The starting design is a helical minibinder of 87 residues, modelled against a bacterial SCP2 domain-containing protein. It lies on the target with its first and third helices, while the second stays out of contact.

Target sequence: MSASEFLNMLPPAYDAEAADGAEGTVQLNVSTPAYVVLTSDGLTVHDGTAADPDVTLIASDEDLISVLRGDLDGVEAFLAGKLQVEGDLQLAKDIPTFFNKDQLA

Starting binder sequence: SLSEEERELFEEVKKRFYDYVVELMLLQQELQKASGEEREEIKREMRRLIREVRRYLYEDAGPEEHLQEYIRKFKNFVENYLPDVYQ

In silico complex, binder last:
Amino acid sequence: MSASEFLNMLPPAYDAEAADGAEGTVQLNVSTPAYVVLTSDGLTVHDGTAADPDVTLIASDEDLISVLRGDLDGVEAFLAGKLQVEGDLQLAKDIPTFFNKDQLA
Amino acid sequence: SLSEEERELFEEVKKRFYDYVVELMLLQQELQKASGEEREEIKREMRRLIREVRRYLYEDAGPEEHLQEYIRKFKNFVENYLPDVYQ
């Protein structure tokens, strides 16, 4: 599964209650860069590079997918050099908890 | 066979270890923005947490054999990601 195909699964899987009002822009620097925007209305996916993201995640397509599915712990990925994080570390740590994992399988 | 209690202990150690790593990384980000006395206060807090993690891994979490992976991971983490307090 490509990162692009996976990212389109995120909006319907997004659990606004789990996110507890988190808002911001998350840049995903994978093979084809994209960013997601979190608002009270939900999550939207956008191609390319955001102008002023709150956090940037740098990983391979496979590793980003694994982290967001919960198959690879984000801190474990970071310590193994599979995930780099720039910006809001707390938001980065929390992002995988914002999704219904059953809908990302 | 592994008991449910052993599995729960391993998950608790992993969770607590990762929580400490995140806390130290947040302090490292604050340290990069700080100067003067504030910088020294943040370094002292980071060193205190590093000692607390070591105490936890050696004394509180269980048999040393089960902790060797986390001890190695923490040593590498401090050396590679916390340069201002590694010395």
């Amino acid at each position: 599964m490509s990162a692009s195909e996976f990212l389109n699964m995120l909006p319907p899987a997004y659990d606004a209650e789990a996110a507890d009002g988190a808002e911001g822009t998350v840049q995903l620097n994978v093979s084809t860069p994209a960013y997601v925007v979190l608002t009270s209305d939900g999550l939207t996916v956008h191609d390319g590079t955001a102008a002023d993201p709150d956090v940037t995640l740098i990983a391979s397509d496979e590793d980003l997918i694994s982290v967001l599915r919960g198959d690879l712990d984000g801190v474990e990925a970071f310590l193994a050099g599979k995930l780099q994080v720039e910006g809001d570390l707390q938001l980065a740590k929390d992002i995988p908890t914002f999704f219904n994992k059953d809908q990302l399988a | 066979s592994l008991s449910e209690e052993e599995r729960e202990l391993f998950e608790e150690v992993k969770k607590r270890f990762y929580d400490y790593v995140v806390e130290l990384m947040l302090l490292q980000q604050e340290l990069q923005k700080a100067s003067g006395e504030e910088r020294e206060e943040i370094k002292r807090e980071m060193r205190r947490l590093i000692r607390e993690v070591r105490r936890y891994l050696y004394e509180d979490a269980g048999p040393e054999e089960h902790l060797q992976e986390y001890i190695r991971k923490f040593k590498n983490f401090v050396e590679n990601y916390l340069p201002d307090v590694y010395q």

On the binder's first helix, Tyr18 rests against the target's Asp73, Val75, Glu76 and Leu79, and Val21 against Val75 and Leu79. Further along, Val22 meets the target's Lys93, Met25 its Phe78 and Leu89, and Leu26 its Leu89, while Gln29 hydrogen-bonds to the backbone of its Gly87. From the third helix, Phe77 touches the target's Leu79, and Tyr81 lies against its Phe78 and hydrogen-bonds to that residue's backbone.

Every structure and binding outcome here is computed rather than measured. Each mutant carries one or more binder edits and is compared with the parent sequence, meaning the best design so far.

Asn76→Asp is predicted to be neutral for binding. This position on the binder's third helix makes no lasting contact with the target as either an amide or an acid, so the added charge has no evident partner. The parent sequence keeps Asn76.

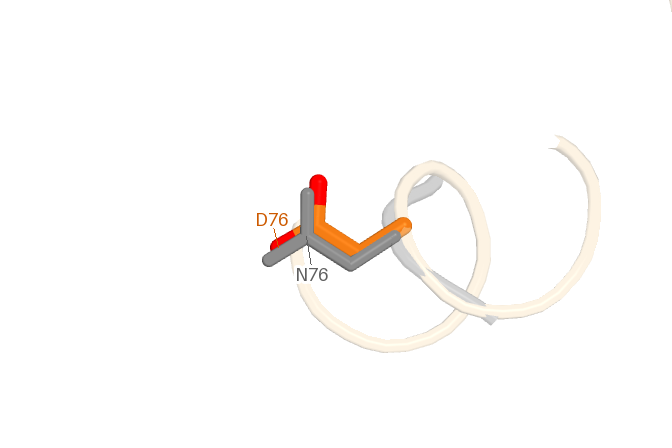
The Asn76→Asp site, with no target residue near enough to draw; close-ups show old side chains in gray, new ones in orange and target residues in blue. In every panel, a dashed line is a polar contact in that particular model; the description keeps to bonds found in a majority of the models.

The binder with Phe10→Tyr and Asp60→Asn is a stronger predicted hit than the parent sequence. One edit adds a hydroxyl on the first helix and the other removes a charge on the second. Neither position holds a contact with the target before or after, so contacts do not explain the gain. Both edits are carried forward.

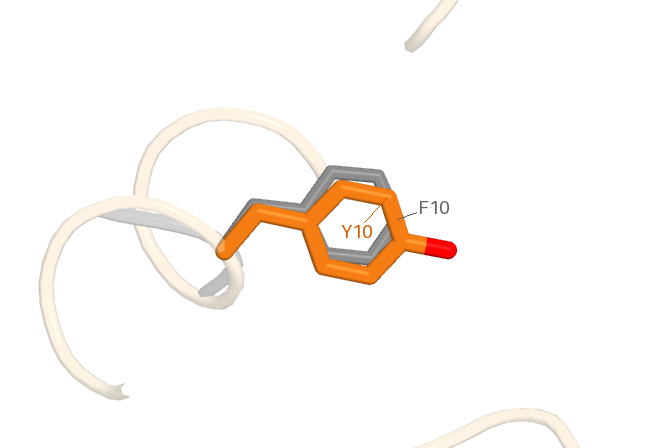
Phe10→Tyr, with no target residue close enough to show.

It seems that Leu26→Ser with Gln29→Arg, when placed in the parent sequence, is highly unfavorable to modelled binding. In the parent, both first-helix residues lean on the target's Leu89, and Gln29 bonds to the backbone of its Gly87. The mutant has no reliable placement on the target. Serine may offer too little nonpolar surface, or arginine may fit poorly where the amide sat. The pair is dropped.

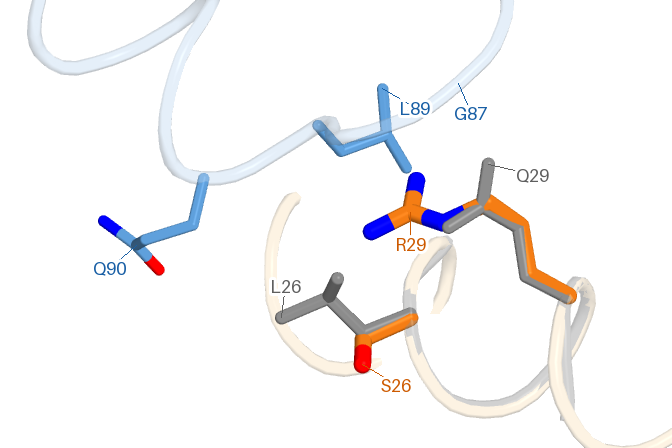
Leu26→Ser and Gln29→Arg laid onto the parent's pose, beside the target's Gly87, Leu89 and Gln90.

In the mutant with Asp19→Ser, Val22→Ala, Phe77→Met and Tyr81→Phe, the predicted interaction is greatly weakened. Binder Asp19 only grazes the target's Lys93, but the other edits shrink the side chain against Lys93, remove the ring against Leu79 and delete the hydroxyl available to the Phe78 backbone. No dependable binding arrangement emerges, and no single edit can be blamed. None is kept.

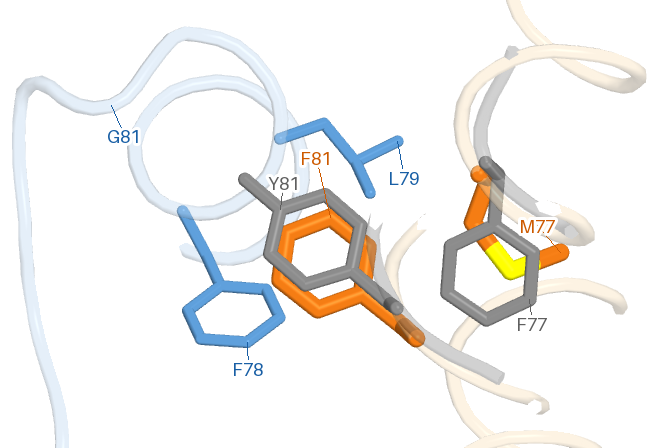
Tyr81→Phe and Phe77→Met near the target's Phe78, Leu79 and Gly81.

Tyr18→Lys together with Tyr81→Ile is predicted to be unfavorable for binding. Binder Lys18 forms a salt bridge with the target's Asp73 and still touches Val75, but gives up Glu76 and Leu79. Binder Ile81 stays against the target's Phe78 without the hydrogen bond. Elsewhere, the binder's Phe17 reaches Leu79, its Phe77 reaches Phe78 and its Lys73 pairs with Glu76. These additions apparently fail to repay the loss of the tyrosines, and the parent stands.

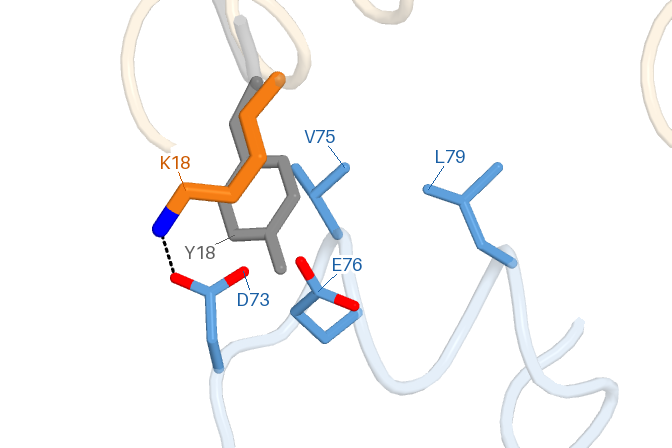
Tyr18→Lys among the target's Asp73, Val75, Glu76 and Leu79.

The binder with Leu26→Ala is a weaker predicted hit than the parent sequence. Leucine sits against the target's Leu89, whereas alanine hardly reaches it. Because this edit comes alone, it suggests that the nonpolar bulk at position 26 is useful, which also fits the earlier result with serine. Leu26 stays.

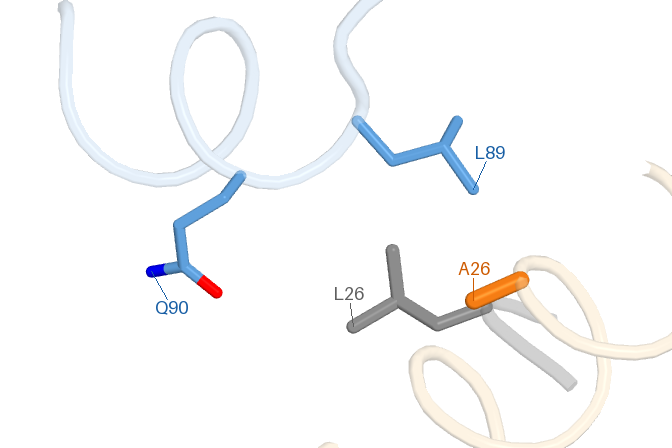
Leu26→Ala beside the target's Leu89 and Gln90.

Met25→Lys with Tyr81→Phe appears strongly unfavorable to predicted binding. Both original side chains lie against the target's Phe78, and without them the binder finds no convincing position. Lysine would bring a charge to a greasy surface, a plausible cost, but the tyrosine hydroxyl disappears at the same time, so the cause stays open. Neither edit is adopted.

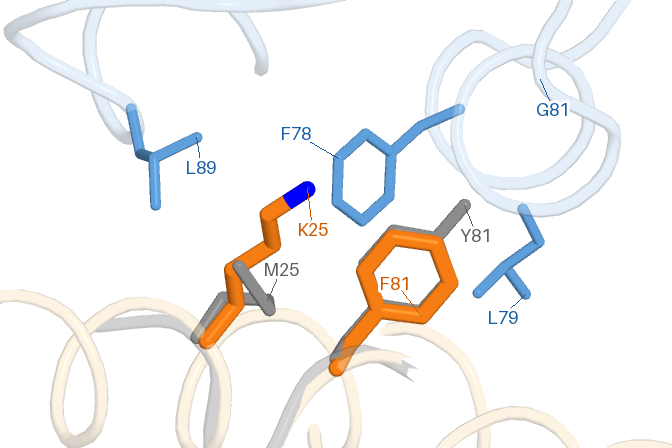
Tyr81→Phe and Met25→Lys superimposed on the parent's pose, with the target's Phe78, Leu79, Gly81 and Leu89.

In the Tyr18→Gln and Gln29→Ala mutant, the computed interaction is much weaker. These edits fall at opposite ends of the first helix's contact strip. One removes the ring covering the target's Val75 and Leu79, and the other removes the amide that bonds to its Gly87. Loosening both ends may be why the modelled placement becomes uncertain. The parent is retained.

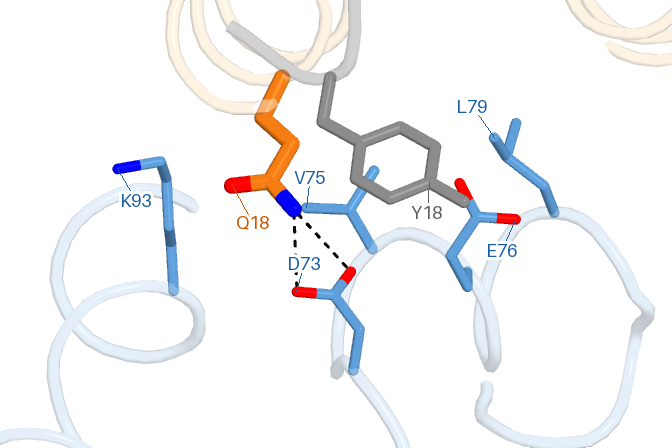
Tyr18→Gln with the target's Asp73, Val75, Glu76, Leu79 and Lys93.

The combination of Arg16→Glu, Val53→Thr, Glu69→Lys and Lys75→Glu is predicted to be very unfavorable for binding. Spread over all three helices, these positions have no stable target contact in either form, and the only new contact is binder Phe17 against the target's Leu79. Contacts do not account for the drop, though the charge reversals or the more polar threonine might disturb the binder's own fold. The set is discarded.

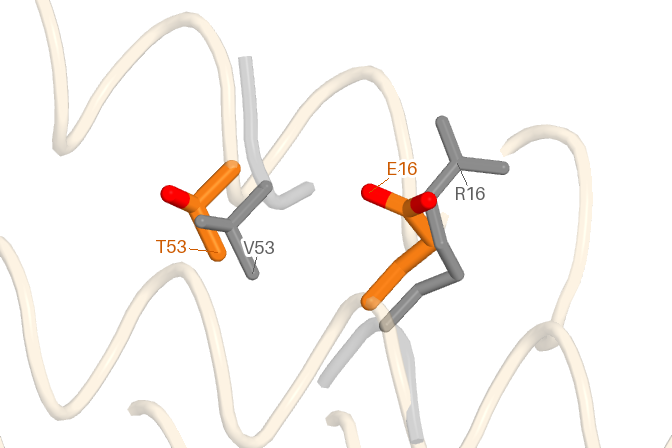
Arg16→Glu and Val53→Thr, with no target residue within drawing range.

The binder with Val22→Phe is a far stronger predicted hit than the parent sequence. From the middle of the first helix's contact strip, valine touches only the target's Lys93, whereas phenylalanine also reaches Val75, Leu89 and Gln90. The ring probably fills a largely nonpolar space that valine leaves open. Binder Phe77 also gains contact with the target's Phe78, while Tyr81 loses its backbone hydrogen bond, which therefore seems dispensable here. Phe22 joins the parent sequence.

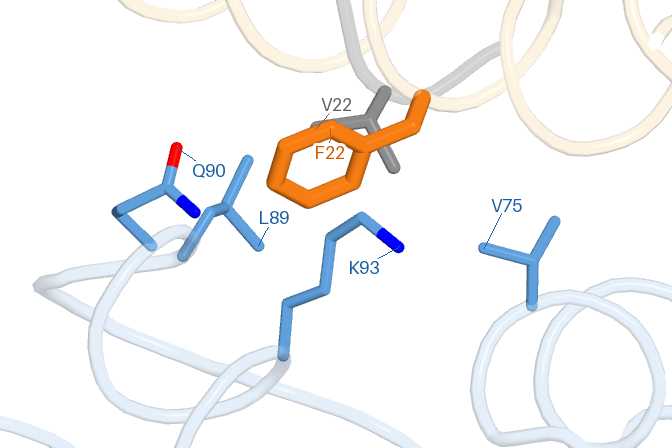
Val22→Phe among the target's Val75, Leu89, Gln90 and Lys93.

It seems that Tyr70→Phe, when placed in this parent, is inconsequential for predicted binding. The third-helix ring has no persistent contact with the target, with or without its hydroxyl. The parent is unchanged.

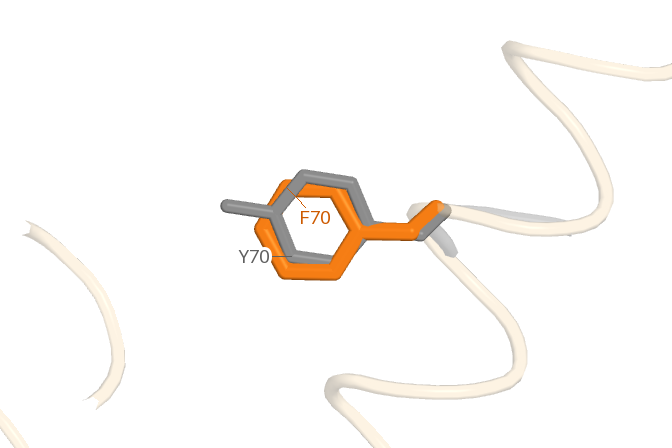
Tyr70→Phe, with no target residue nearby to display.

In the Tyr18→His and Phe22→Glu mutant, the modelled interaction is sharply weakened. Binder His18 hydrogen-bonds to the target's Asp73 and Glu76, where the parent's tyrosine bonds to Glu76, but it loses Leu79. Binder Glu22 forms a salt bridge with the target's Lys93 but lets go of Leu89 and Gln90, and Met25 also slips off Leu89. The binder's Lys73 pairs with Glu76 and its Tyr81 regains the backbone bond. Even so, polar pairings seem a poor exchange for nonpolar coverage, and both edits are dropped.

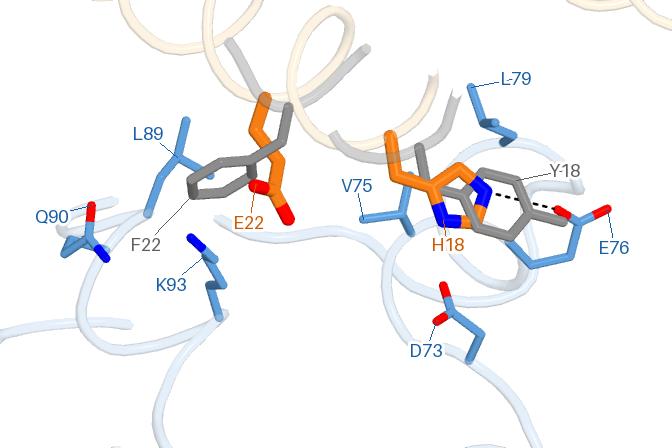
Tyr18→His and Phe22→Glu facing the target's Asp73, Val75, Glu76, Leu79, Leu89, Gln90 and Lys93.

Tyr18→Leu with Phe22→Tyr is predicted to be about neutral for binding. Binder Leu18 stays against the target's Asp73, Val75 and Glu76, losing Leu79 and the hydrogen bond, while binder Lys14 gains a salt bridge to Glu76. Binder Tyr22 keeps Val75, Leu89 and Lys93, though not Gln90. A nonpolar side chain at 18 and a six-membered ring at 22 may preserve what matters, unless the edits offset each other. The parent stays as it is.

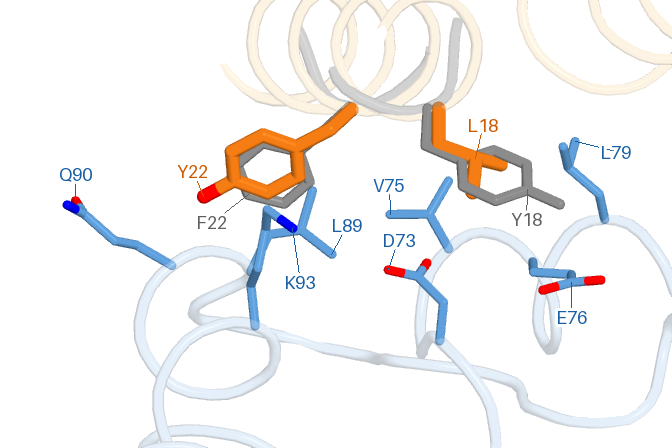
Tyr18→Leu and Phe22→Tyr with the target's Asp73, Val75, Glu76, Leu79, Leu89, Gln90 and Lys93.

The binder with Glu8→Ala is a comparable hit to the parent sequence in the prediction. Neither side chain engages the target from this early part of the first helix, so the lost charge seems to matter little. Glu8 is retained.

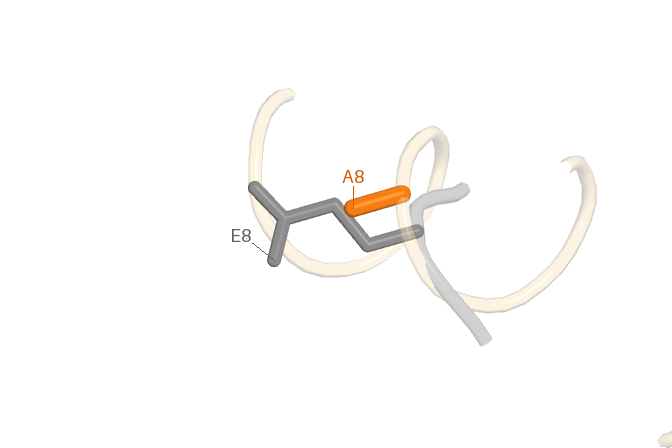
Glu8→Ala, with no target residue close enough to draw.

Together, Val21→Phe, Phe22→Trp, Leu26→Ile and Gln29→Trp appear highly unfavorable to computed binding. The original residues cover the target from Val75 and Leu79 across to Leu89 and Gly87, and the mutant cannot be placed there with confidence. So much added bulk may overcrowd the helix face, and the Gln29 amide is gone as well. The effects cannot be separated, and none of these edits is kept.

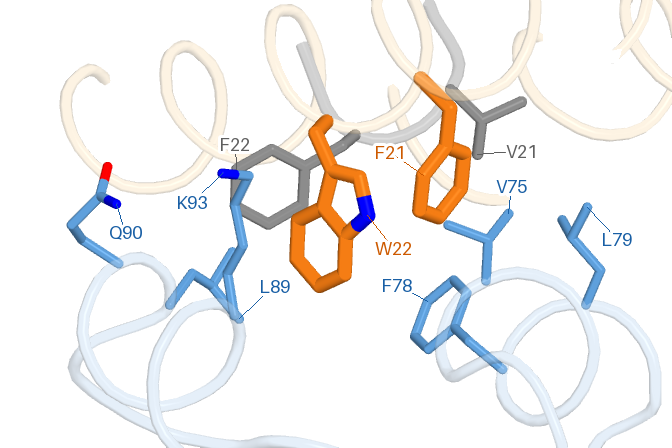
Phe22→Trp and Val21→Phe near the target's Val75, Phe78, Leu79, Leu89, Gln90 and Lys93.

In the mutant with Ser3→Thr, Tyr18→Leu, Arg48→Glu and Tyr70→Phe, the predicted interaction is strengthened. Of these positions only 18 touches the target. Leucine again rests on the target's Asp73, Val75 and Glu76, giving up Leu79 and the hydrogen bond, and binder Lys14 again pairs with Glu76. That salt bridge may help, but it also appeared in a neutral mutant, and Tyr70→Phe alone changed little. The gain belongs to the set, and all four edits are carried forward.

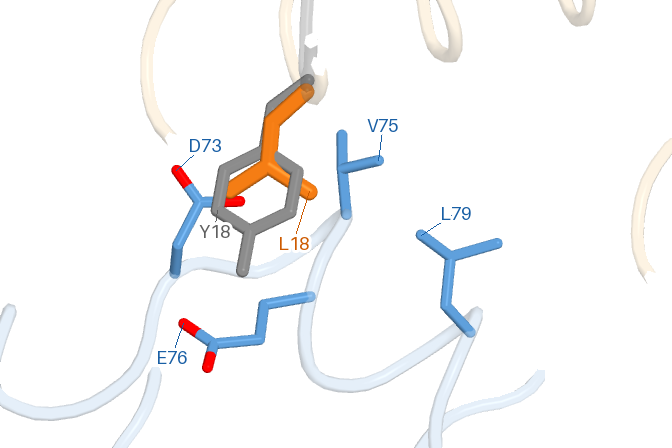
Tyr18→Leu beside the target's Asp73, Val75, Glu76 and Leu79.

Phe22→Ile is predicted to be strongly unfavorable for binding. Isoleucine still touches the target's Val75, Leu89 and Lys93 but loses Gln90, while binder Leu26 picks up Gln90 and binder Gln29 gains a bond to the Leu89 backbone. Tyrosine also lacked the Gln90 contact, in a mutant that held level, so the likelier explanation is that a flat ring fills this space better than a smaller, branched side chain. Phe22 stays.

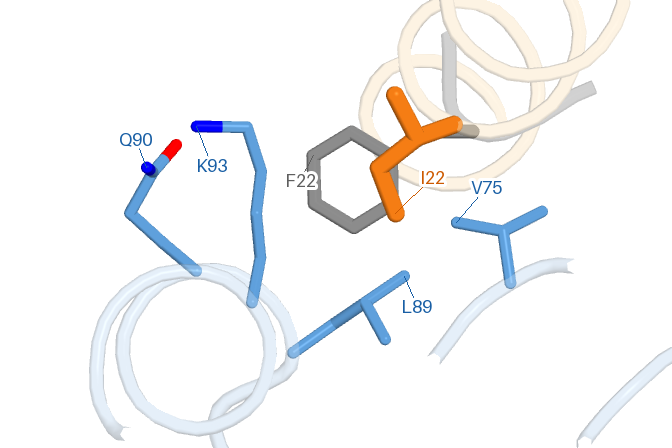
Phe22→Ile among the target's Val75, Leu89, Gln90 and Lys93.

The best design overall carries Ser3→Thr, Phe10→Tyr, Tyr18→Leu, Val22→Phe, Arg48→Glu, Asp60→Asn and Tyr70→Phe. It is predicted to bind far better than the start, with a confidently modelled interface.

Final binder sequence: SLTEEERELYEEVKKRFLDYVFELMLLQQELQKASGEEREEIKREMRELIREVRRYLYENAGPEEHLQEFIRKFKNFVENYLPDVYQ

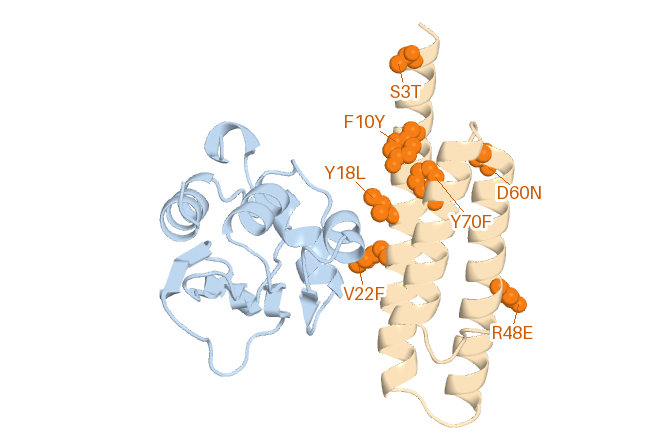
The final complex, with the target in pale blue, the binder in pale orange and side chains that differ from the start as orange spheres.

Against this target, the predictions favor a closely fitted nonpolar face over its Val75, Phe78, Leu79 and Leu89. The clearest preference is at binder position 22, where phenylalanine spans Val75, Leu89, Gln90 and Lys93; tyrosine appears tolerated, while valine and isoleucine fare much worse. Position 26 favors leucine over alanine against Leu89, and position 18 accommodates leucine or tyrosine over Val75. The best design also retains Val21, Met25, Phe77 and Tyr81 on the nonpolar patch, although these were only ever changed alongside other residues. Its polar contacts sit at the edges, with Gln29 bonding to the target's Gly87 backbone and Lys14 pairing with its Glu76.

The predictions argue against trading nonpolar coverage at positions 18, 22, 25 and 26 for charged or small polar side chains, even where a salt bridge forms, and against enlarging several contact residues at once. They also favor checking edits away from the interface, since these can move predicted binding in either direction.